The target was an addiction module antidote protein of the HigA family.

Target sequence: MKKKLHPVHPGEVLWEEFLKPMGISQNRLAVNIGVPPRRINEIVLGKRGITADTALRLAKFFGASAEFWLGLQSQYDLDVTAEELGERLEQEVRAYANAV

Starting antibody Fv: VH: EVKLHQSGAELVNPGASVKISCKAPGYTYPLYAIEWVKQRPGHGLEWIGEILLGYGKANYNEKFKDKATFTADTSSNTAYMQLSSLTSDDSAVYYCAKGGYGYWGQGTTVTVSS VL: DIELTQSPSSMYASLGERVTITCKASQDILNDINWFQQKPGKSPKTLIYHASILEDGVPSRFSGSGSGQDYSLIISSLEFEDMGIYYCLQSINLPQTFGGGTKLELK

Structure prediction before any mutation:
């Protein structure tokens, strides 16, 4: 019996690693990157993904790369999809013969 | 208890400069943003500006952009504010606070002699 | 700059009384408002952030409410240690701005 790690939504990273430590409210971020406050709130709550548009805006505001934010989103999508597939990936897909 | 430690009181001549430090205690709290606030008797609280350490950016209230300069030393968890060309209007208590204002320094009294 | 107007500028209240202090912004500040208490000779102490969230260690008799341009700090039952000066702050737009303060004294 193994314990699965919960997929980390990029909104959790935005809230816990950026907004909270810096003392920046969700509404202040939204105003400063020119998006509706609802978009930021939904991202933080894990209800909305980070698109390229949002990644570019966050990168400009924080000074990190847009690729950082999109990488977090991509990893989250992979983690969730892997959980949903379960054993189906191994059962349905044959690896090509160069897996050395 | 005080969560940020500021440098001590300063008595200075007009036209001089002073540099106030603001240090997190020896705990491993990262300094992400520091706010600077001025309080004169009868004038309430006034925001001087902030330094956003994660961005490498300082934002100044336009009123203070020729008066205050922010720097930081992240290796020592210390932020600094330098006040230049001091006049009697600069006599005040100066506070630092962590971004979000959950932690405040004890204040630094600057007195500019007349 | 966003102007914050606090009311009243000073007030007297009795122990156990419900106290309300208001802060009106010159434009919508989207709940990006902090409330502070300052006692004589001390640093300000944060009570409320994001309009309604109580800072850790602050007594539950303090609460915040409001939206848009109109915000309030409420003390449900005044205690002796609650005397001091109260300030609001907005940080939605730079420069950040404080209200003028409300001095709260025992009647």
């Amino acid at each position: 019996m193994k314990k699965k790690l919960h997929p980390v939504h990029p909104g959790e990273v935005l809230w816990e690693e950026f907004l909270k430590p810096m003392g920046i409210s969700q509404n202040r971020l939204a105003v400063n990157i020119g998006v509706p406050p609802r978009r930021i709130n939904e991202i933080v709550l894990g209800k909305r993904g980070i698109t390229a548009d949002t990644a570019l805006r966050l990168a400009k505001f924080f000074g990190a790369s847009a690729e950082f934010w999109l990488g977090l989103q991509s990893q989250y999508d992979l983690d969730v999809t892997a959980e949903e597939l379960g054993e189906r990936l191994e059962q349905e897909v044959r690896a090509y013969a160069n897996a050395v | 208890e005080v969560k940020l430690h500021q440098s001590g009181a300063e008595l200075v001549n007009p036209g001089a400069s002073v540099k106030i430090s603001c240090k997190a205690p020896g705990y491993t709290y990262p300094l992400y943003a520091i706010e600077w606030v001025k309080q004169r008797p009868g004038h309430g609280l006034e925001w001087i500006g902030e330094i956003l350490l994660g961005y490498g950016k300082a934002n100044y209230n336009e009123k203070f952009k020729d008066k205050a300069t922010f720097t930081a030393d992240t290796s020592s968890n210390t932020a600094y504010m330098q006040l230049s060309s001091l006049t009697s209007d600069d006599s005040a208590v100066y506070y630092c606070a962590k971004g979000g204002y959950g932690y405040w320094g004890q204040g630094t009294t600057v007195t500019v002699s007349s | 700059d966003i102007e914050l107007t606090q009311s009243p500028s000073s007030m007297y209240a009795s122990l156990g009384e419900r106290v309300t202090i208001t802060c009106k912004a010159s434009q919508d500040i989207l709940n990006d408002i902090n409330w502070f208490q300052q006692k004589p000779g001390k640093s300000p102490k944060t009570l409320i952030y994001h309009a309604s969230i109580l800072e850790d260690g602050v007594p539950s008799r303090f609460s915040g409410s409001g939206s848009g341009q109109d915000y309030s700090l409420i003390i449900s039952s005044l205690e002796f240690e609650d005397m001091g000066i109260y300030y609001c702050l907005q940080s939605i737009n730079l420069p950040q701005t404080f209200g003028g303060g409300t001095k709260l004294e025992l009647k």

All structures and binding changes came from a computational model's assessment of predicted interfaces, not from measurement.

Trial 1 introduced H:G99->L + L:L94->D, and predicted binding was greatly weakened relative to the starting design. (H: and L: mark the binder's heavy and light chains, target residues have no prefix, and each chain is numbered sequentially.) H:G99 in CDR-H3 had grazed M22 and G23, and L:L94 in CDR-L3 had grazed R28. An aspartate might in principle pair with that arginine, but the variant could not be placed reliably on the target, and both mutations were dropped.

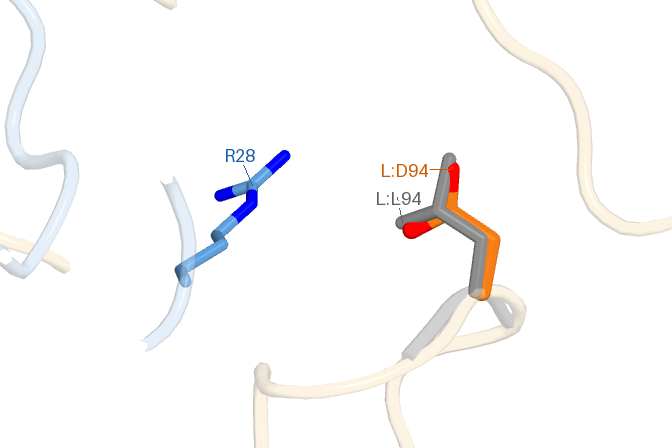
L:L94->D is overlaid on the earlier pose beside R28, with the old side chain gray, the new one orange and the target residue blue. Dashes in these pictures mark polar contacts in a single prediction; the text follows the consensus of the predictions, so the two can differ.

In trial 2, with H:A33->K + L:I92->W + L:N93->L, the binder's predicted hold loosened sharply. L:I92 in CDR-L3 had rested against the helical residues N27, R28 and V31, while H:A33 and L:N93 had only brushed M22 and V31, respectively. No dependable complex emerged. The bulky tryptophan or the charged lysine may have fitted poorly, but the effects could not be separated.

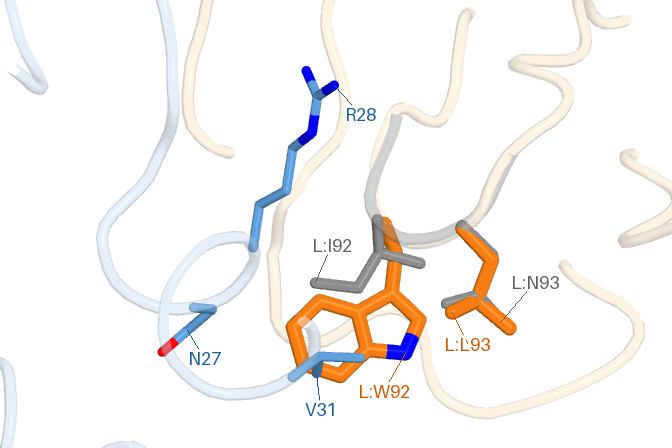
L:I92->W + L:N93->L is overlaid on the earlier pose with N27, R28 and V31.

With H:Y55->V + L:L30->T introduced in trial 3, the computed affinity fell. H:Y55 in CDR-H2 had lain against F62, and L:L30 in CDR-L1 had met N27 through both packing and a backbone hydrogen bond. The shorter, beta-branched replacements may have failed to reach these partners, although the variant's position was too uncertain to tell.

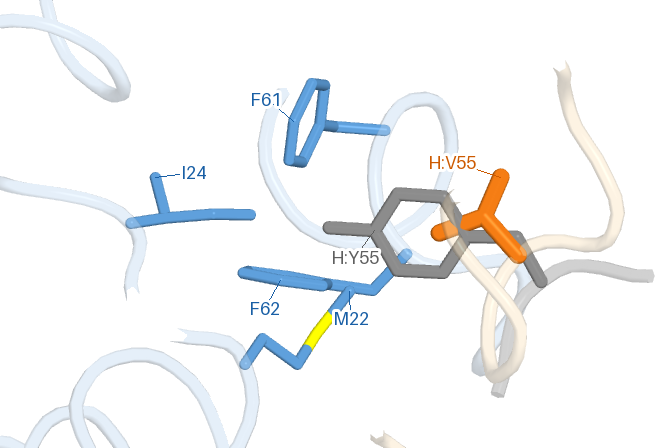
H:Y55->V is shown with M22, I24, F61 and F62.

Following H:Y32->A + L:S91->E + L:I92->Q in trial 4, the binder was predicted to bind much less tightly. H:Y32 had lightly touched P21 and M22, the backbone of L:S91 had hydrogen-bonded to R28, and L:I92 had covered the adjoining helix surface. No clear binding arrangement remained. Polar glutamine was plausibly a poor substitute for isoleucine against V31, though either accompanying mutation could also have contributed.

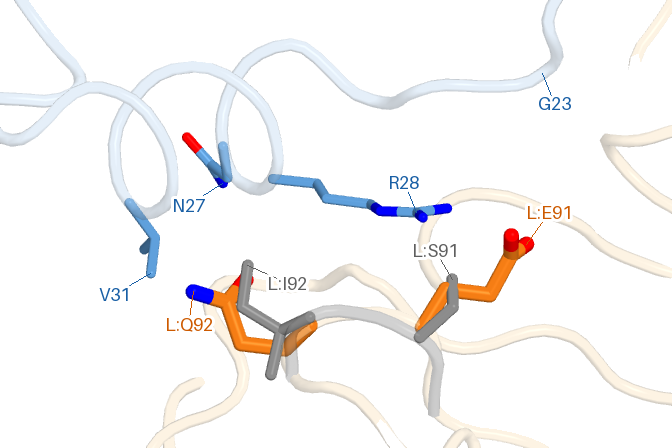
L:S91->E + L:I92->Q is overlaid on the earlier pose with G23, N27, R28 and V31.

Given H:Y32->L + H:K98->R + H:G99->Y, the variant in trial 5 was expected to fall far short of the best design so far, still the starting Fv. H:K98 in CDR-H3 had hydrogen-bonded to the backbone of P21, with H:Y32 and H:G99 skimming the stretch from P21 to G23. The new contacts could not be established, but a tyrosine ring in place of glycine may have crowded this close approach.

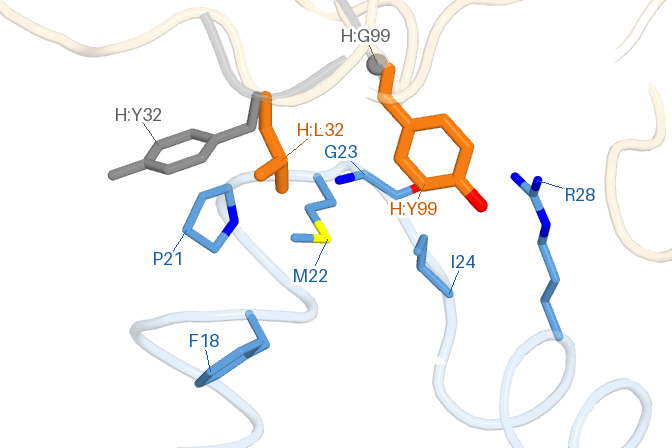
H:Y32->L + H:G99->Y is overlaid on the earlier pose with F18, P21, M22, G23, I24 and R28.

Trial 6 introduced H:G54->W + L:L30->Q + L:L94->F, and modelled binding was much weaker. H:G54 in CDR-H2 had made no consistent contact, whereas L:L30 had engaged N27 and L:L94 had just reached R28. With no trustworthy placement of the variant, disruption at N27 and crowding by the new rings both remained possible explanations.

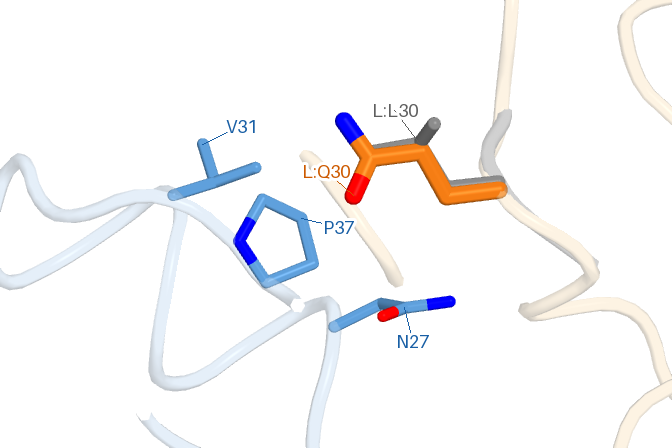
L:L30->Q is overlaid on the earlier pose with N27, V31 and P37.

In trial 7, with H:G100->Q + L:Q96->E, the computed hold on the target loosened greatly. H:G100 in CDR-H3 had brushed M22 and G23, and L:Q96 in CDR-L3 had brushed R28. As in trial 1, an acid near R28 came together with the loss of a CDR-H3 glycine, and no reliable complex resulted. Any attraction to the arginine may have been outweighed by the change in that loop.

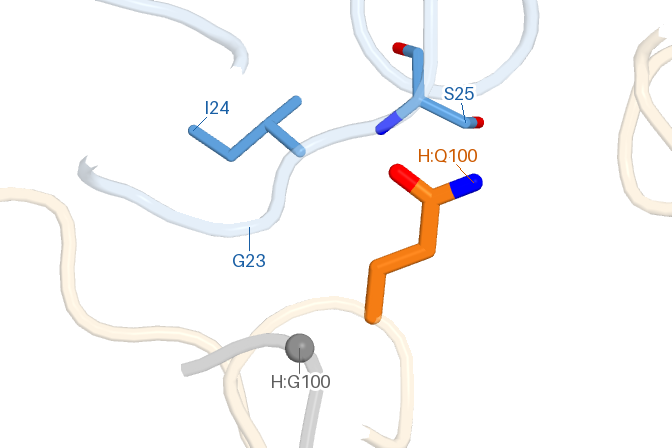
H:G100->Q is shown with G23, I24 and S25.

With H:G54->E + H:G100->D + L:L30->Y introduced in trial 8, predicted affinity fell steeply. H:G54 had had no regular partner, but the other mutations put a charge where glycine had approached M22 and G23, and a large ring where leucine had fitted against N27. Either could have been disruptive; the variant's contacts were unresolved.

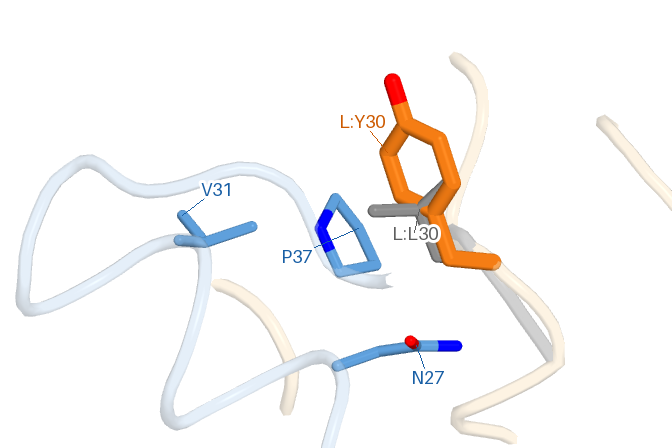
L:L30->Y is overlaid on the earlier pose with N27, V31 and P37.

Following H:G100->A alone in trial 9, the binder was expected to bind far less tightly. The glycine's contact with M22 and G23 had been faint, yet one added methyl group left the binder without a well-defined position. This suggested that the site either lacked room for a side chain or needed a backbone conformation that only glycine adopts easily.

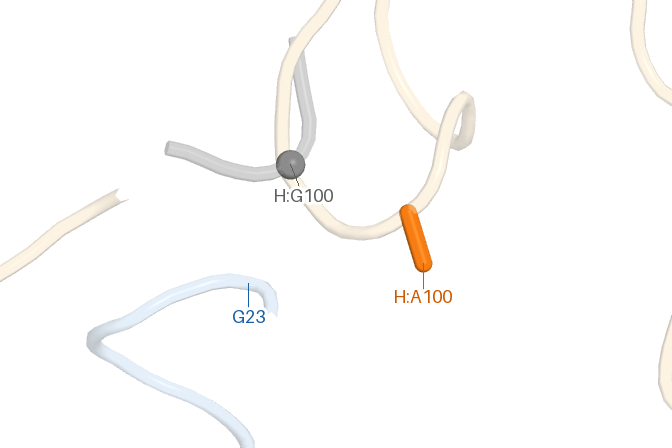
H:G100->A is shown with G23.

Given L:S91->F + L:N93->P, the variant in trial 10 was predicted to bind far more weakly than the best design so far. The mutations flanked L:I92, at positions that had hydrogen-bonded to R28 and grazed V31. Proline restricts the backbone and phenylalanine needs much more room than serine, so CDR-L3 may have been distorted, but no convincing complex was available to confirm it.

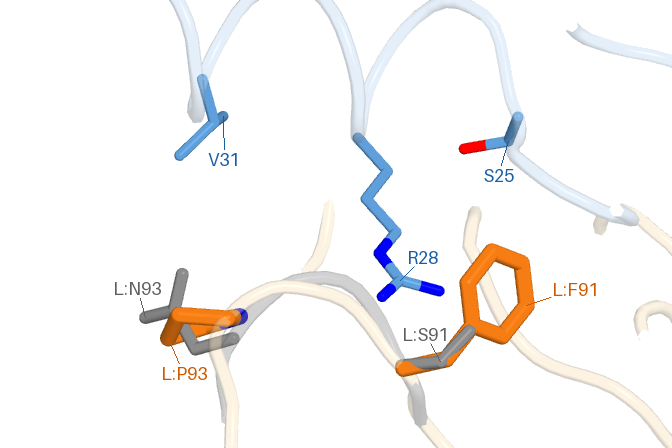
L:S91->F + L:N93->P is overlaid on the earlier pose with S25, R28 and V31.

Trial 11 introduced H:A33->I + L:S91->Y, and predicted binding weakened. In CDR-H1, H:I33 packed against M22 and I24, where alanine had hardly reached M22. L:Y91 leaned on the loop residue S25 but lacked the backbone hydrogen bond to R28. Elsewhere, H:L31 gained packing with M22 and L:L94 with R28, and L:D32 hydrogen-bonded to S25, while L:H50 lost its packing with S25 and L:I92 with R28. The new contacts apparently did not repay those they displaced, and the starting design was kept.

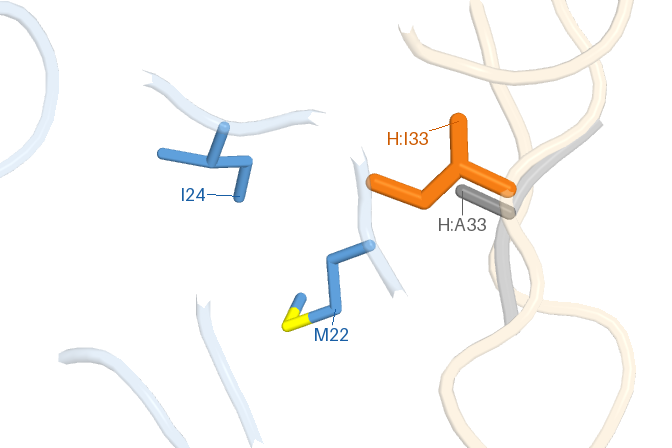
H:A33->I is shown with M22 and I24.

In trial 12, with H:K57->R + L:N93->L, the binder's predicted hold tightened. H:K57 in CDR-H2 had lacked a steady partner, whereas arginine, with its longer reach and several donor groups, hydrogen-bonded to the backbone of F61. L:L93 turned a glancing contact with V31 into packing between nonpolar side chains. Either or both could have supplied the gain, which also suggested that L:N93->L had not been the main problem in trial 2. Both mutations were carried forward.

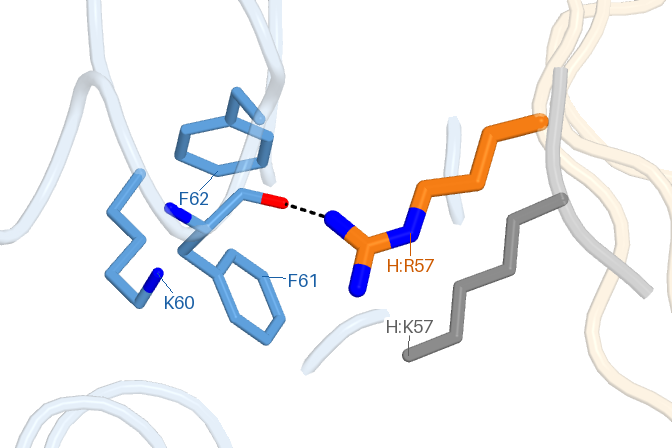
H:K57->R is shown with K60, F61 and F62.

With H:R57->L + H:G100->Y + L:L30->Y introduced in trial 13, computed affinity fell far below that of the new best design so far. A leucine side chain could not keep the hydrogen bond to F61, and tyrosines replaced both the glycine near M22 and G23 and the leucine against N27. The variant had no dependable placement. Judging from trial 9, losing H:G100 may have been enough.

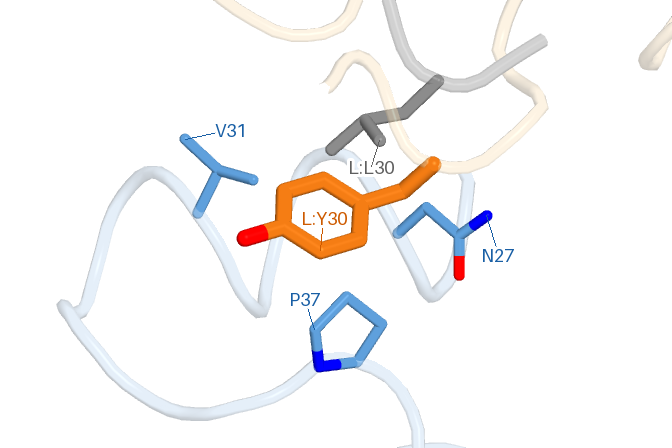
L:L30->Y is shown with N27, V31 and P37.

Following L:I92->V in trial 14, the binder was predicted to bind less tightly. Valine kept the isoleucine's packing with V31 and its backbone hydrogen bond to N32, but no longer lay against N27 or R28. A hydrogen bond gained between L:D32 and S25 did not compensate. Isoleucine's extra carbon seemed necessary to span this helix surface, and L:I92 was retained.

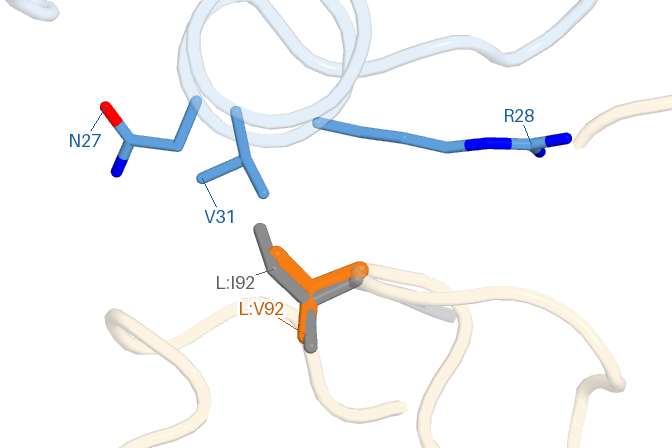
L:I92->V is shown with N27, R28 and V31.

Given H:G99->A, the variant in trial 15 was expected to fall far short of the best design so far in binding. The glycine had only skimmed P21, M22 and G23, where a target helix gave way to a loop, but with alanine no credible complex remained. As at H:G100, close clearance or backbone freedom probably mattered more than the sparse contacts implied.

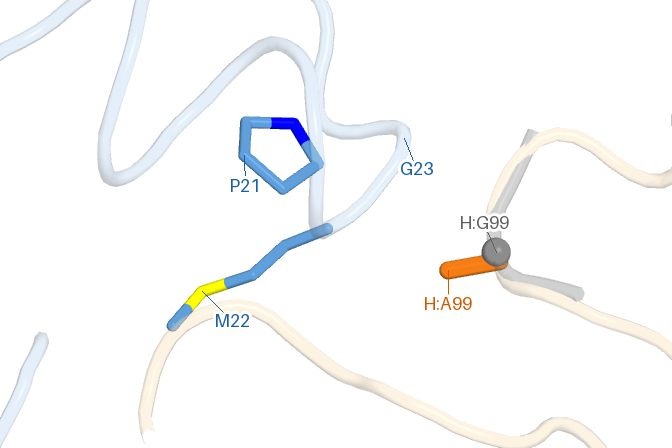
H:G99->A is shown with P21, M22 and G23.

Trial 16 introduced H:L52->V, and modelled binding improved. The leucine in CDR-H2 had made no lasting contact, and valine only grazed M22, so direct contact explained little. However, a hydrogen bond appeared between the backbones of H:A33 and P21, and another between L:D32 and S25. The mutation may have let the neighboring loops settle differently on the target, and it was carried forward.

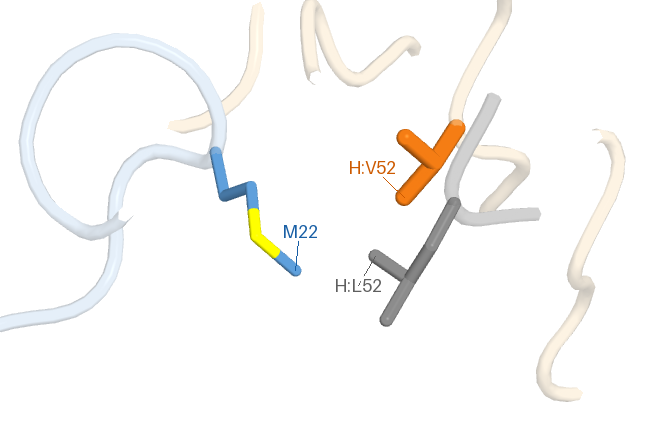
H:L52->V is shown with M22.

In trial 17, with H:Y29->N + H:L31->N + L:Q96->L, the computed hold on the target tightened. In CDR-H1, H:N29 preserved the tyrosine's packing with P21 and added a hydrogen bond to E17. H:N31 preserved the leucine's packing with F18 and M22, extended it to P21, and hydrogen-bonded to the backbone of E17. L:L96, like the glutamine before it, scarcely met R28. Compact amides seemed to suit this partly polar helix, although no mutation was tested alone. All three were carried forward.

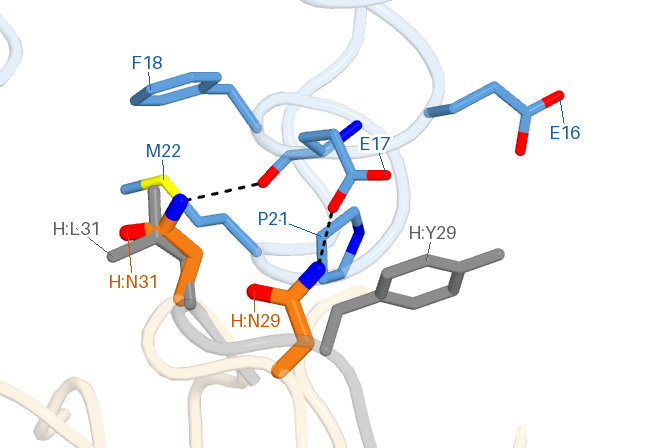
H:Y29->N + H:L31->N is shown with E16, E17, F18, P21 and M22.

With H:N29->R + H:V52->R introduced in trial 18, predicted affinity held about steady. H:R29 stayed against P21, exchanged the hydrogen bond to E17 for a salt bridge and packing, and hydrogen-bonded to the backbone of E16. H:R52 met M22 more fully than valine had and hydrogen-bonded to the backbone of F62, while H:N31 lost its packing with P21. The cost of ordering and desolvating long, charged side chains may have offset the added contacts. Neither mutation was kept.

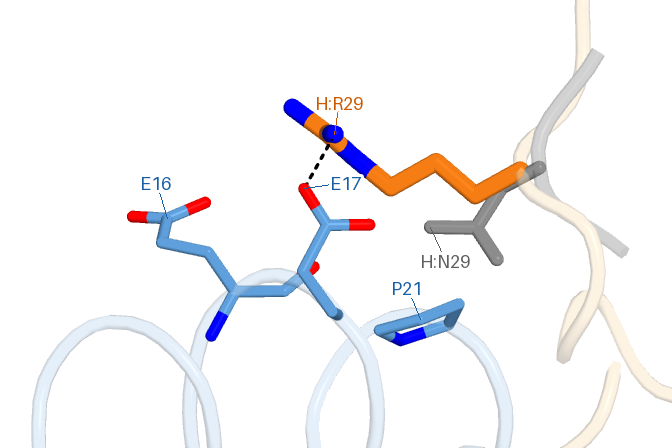
H:N29->R is shown with E16, E17 and P21.

The best design overall came from trial 17 and was predicted to bind far better than the start, with a confidently modelled interface. It carried H:Y29->N + H:L31->N + H:L52->V + H:K57->R + L:N93->L + L:Q96->L.

Final design: VH: EVKLHQSGAELVNPGASVKISCKAPGYTNPNYAIEWVKQRPGHGLEWIGEIVLGYGRANYNEKFKDKATFTADTSSNTAYMQLSSLTSDDSAVYYCAKGGYGYWGQGTTVTVSS VL: DIELTQSPSSMYASLGERVTITCKASQDILNDINWFQQKPGKSPKTLIYHASILEDGVPSRFSGSGSGQDYSLIISSLEFEDMGIYYCLQSILLPLTFGGGTKLELK

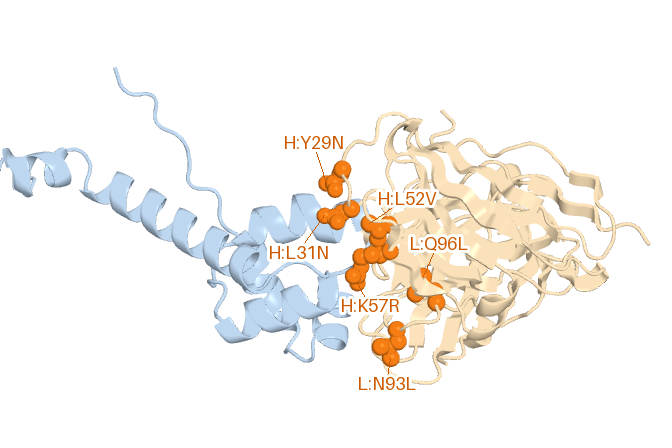
The final complex is shown with the target pale blue, the binder pale orange and the side chains that differ from the start as orange spheres.

For this target, the predictions favored a heavy chain that combined hydrogen bonding with close packing from E17 to M22. Asparagines at H:29 and H:31 served both purposes, H:A33 bonded to the backbone of P21 and lay against M22, and H:K98 bonded to the backbones of K20 and P21. Along the helix from N27 to N32, they favored aliphatic side chains, with leucine at L:30 and L:93 and isoleucine at L:92, while R28 took a salt bridge from H:E50 and a backbone hydrogen bond from L:S91. Between these patches, L:D32 and L:H50 met S25; like H:E50, they were never varied. Valine was preferred to leucine at H:52. The case for H:R57 and L:L96 was less certain, since both arrived with other mutations and neither was among the main final contacts.

The predictions argued most clearly against replacing H:G99 or H:G100, even with alanine, and against shortening L:I92. Variants that replaced L:L30 or enlarged L:S91 also fared poorly, though always in combination with other mutations. Extra contacts from larger side chains were not enough in themselves: the favored designs added hydrogen bonds and packing while preserving the CDR-H3 glycines and the contacts around R28.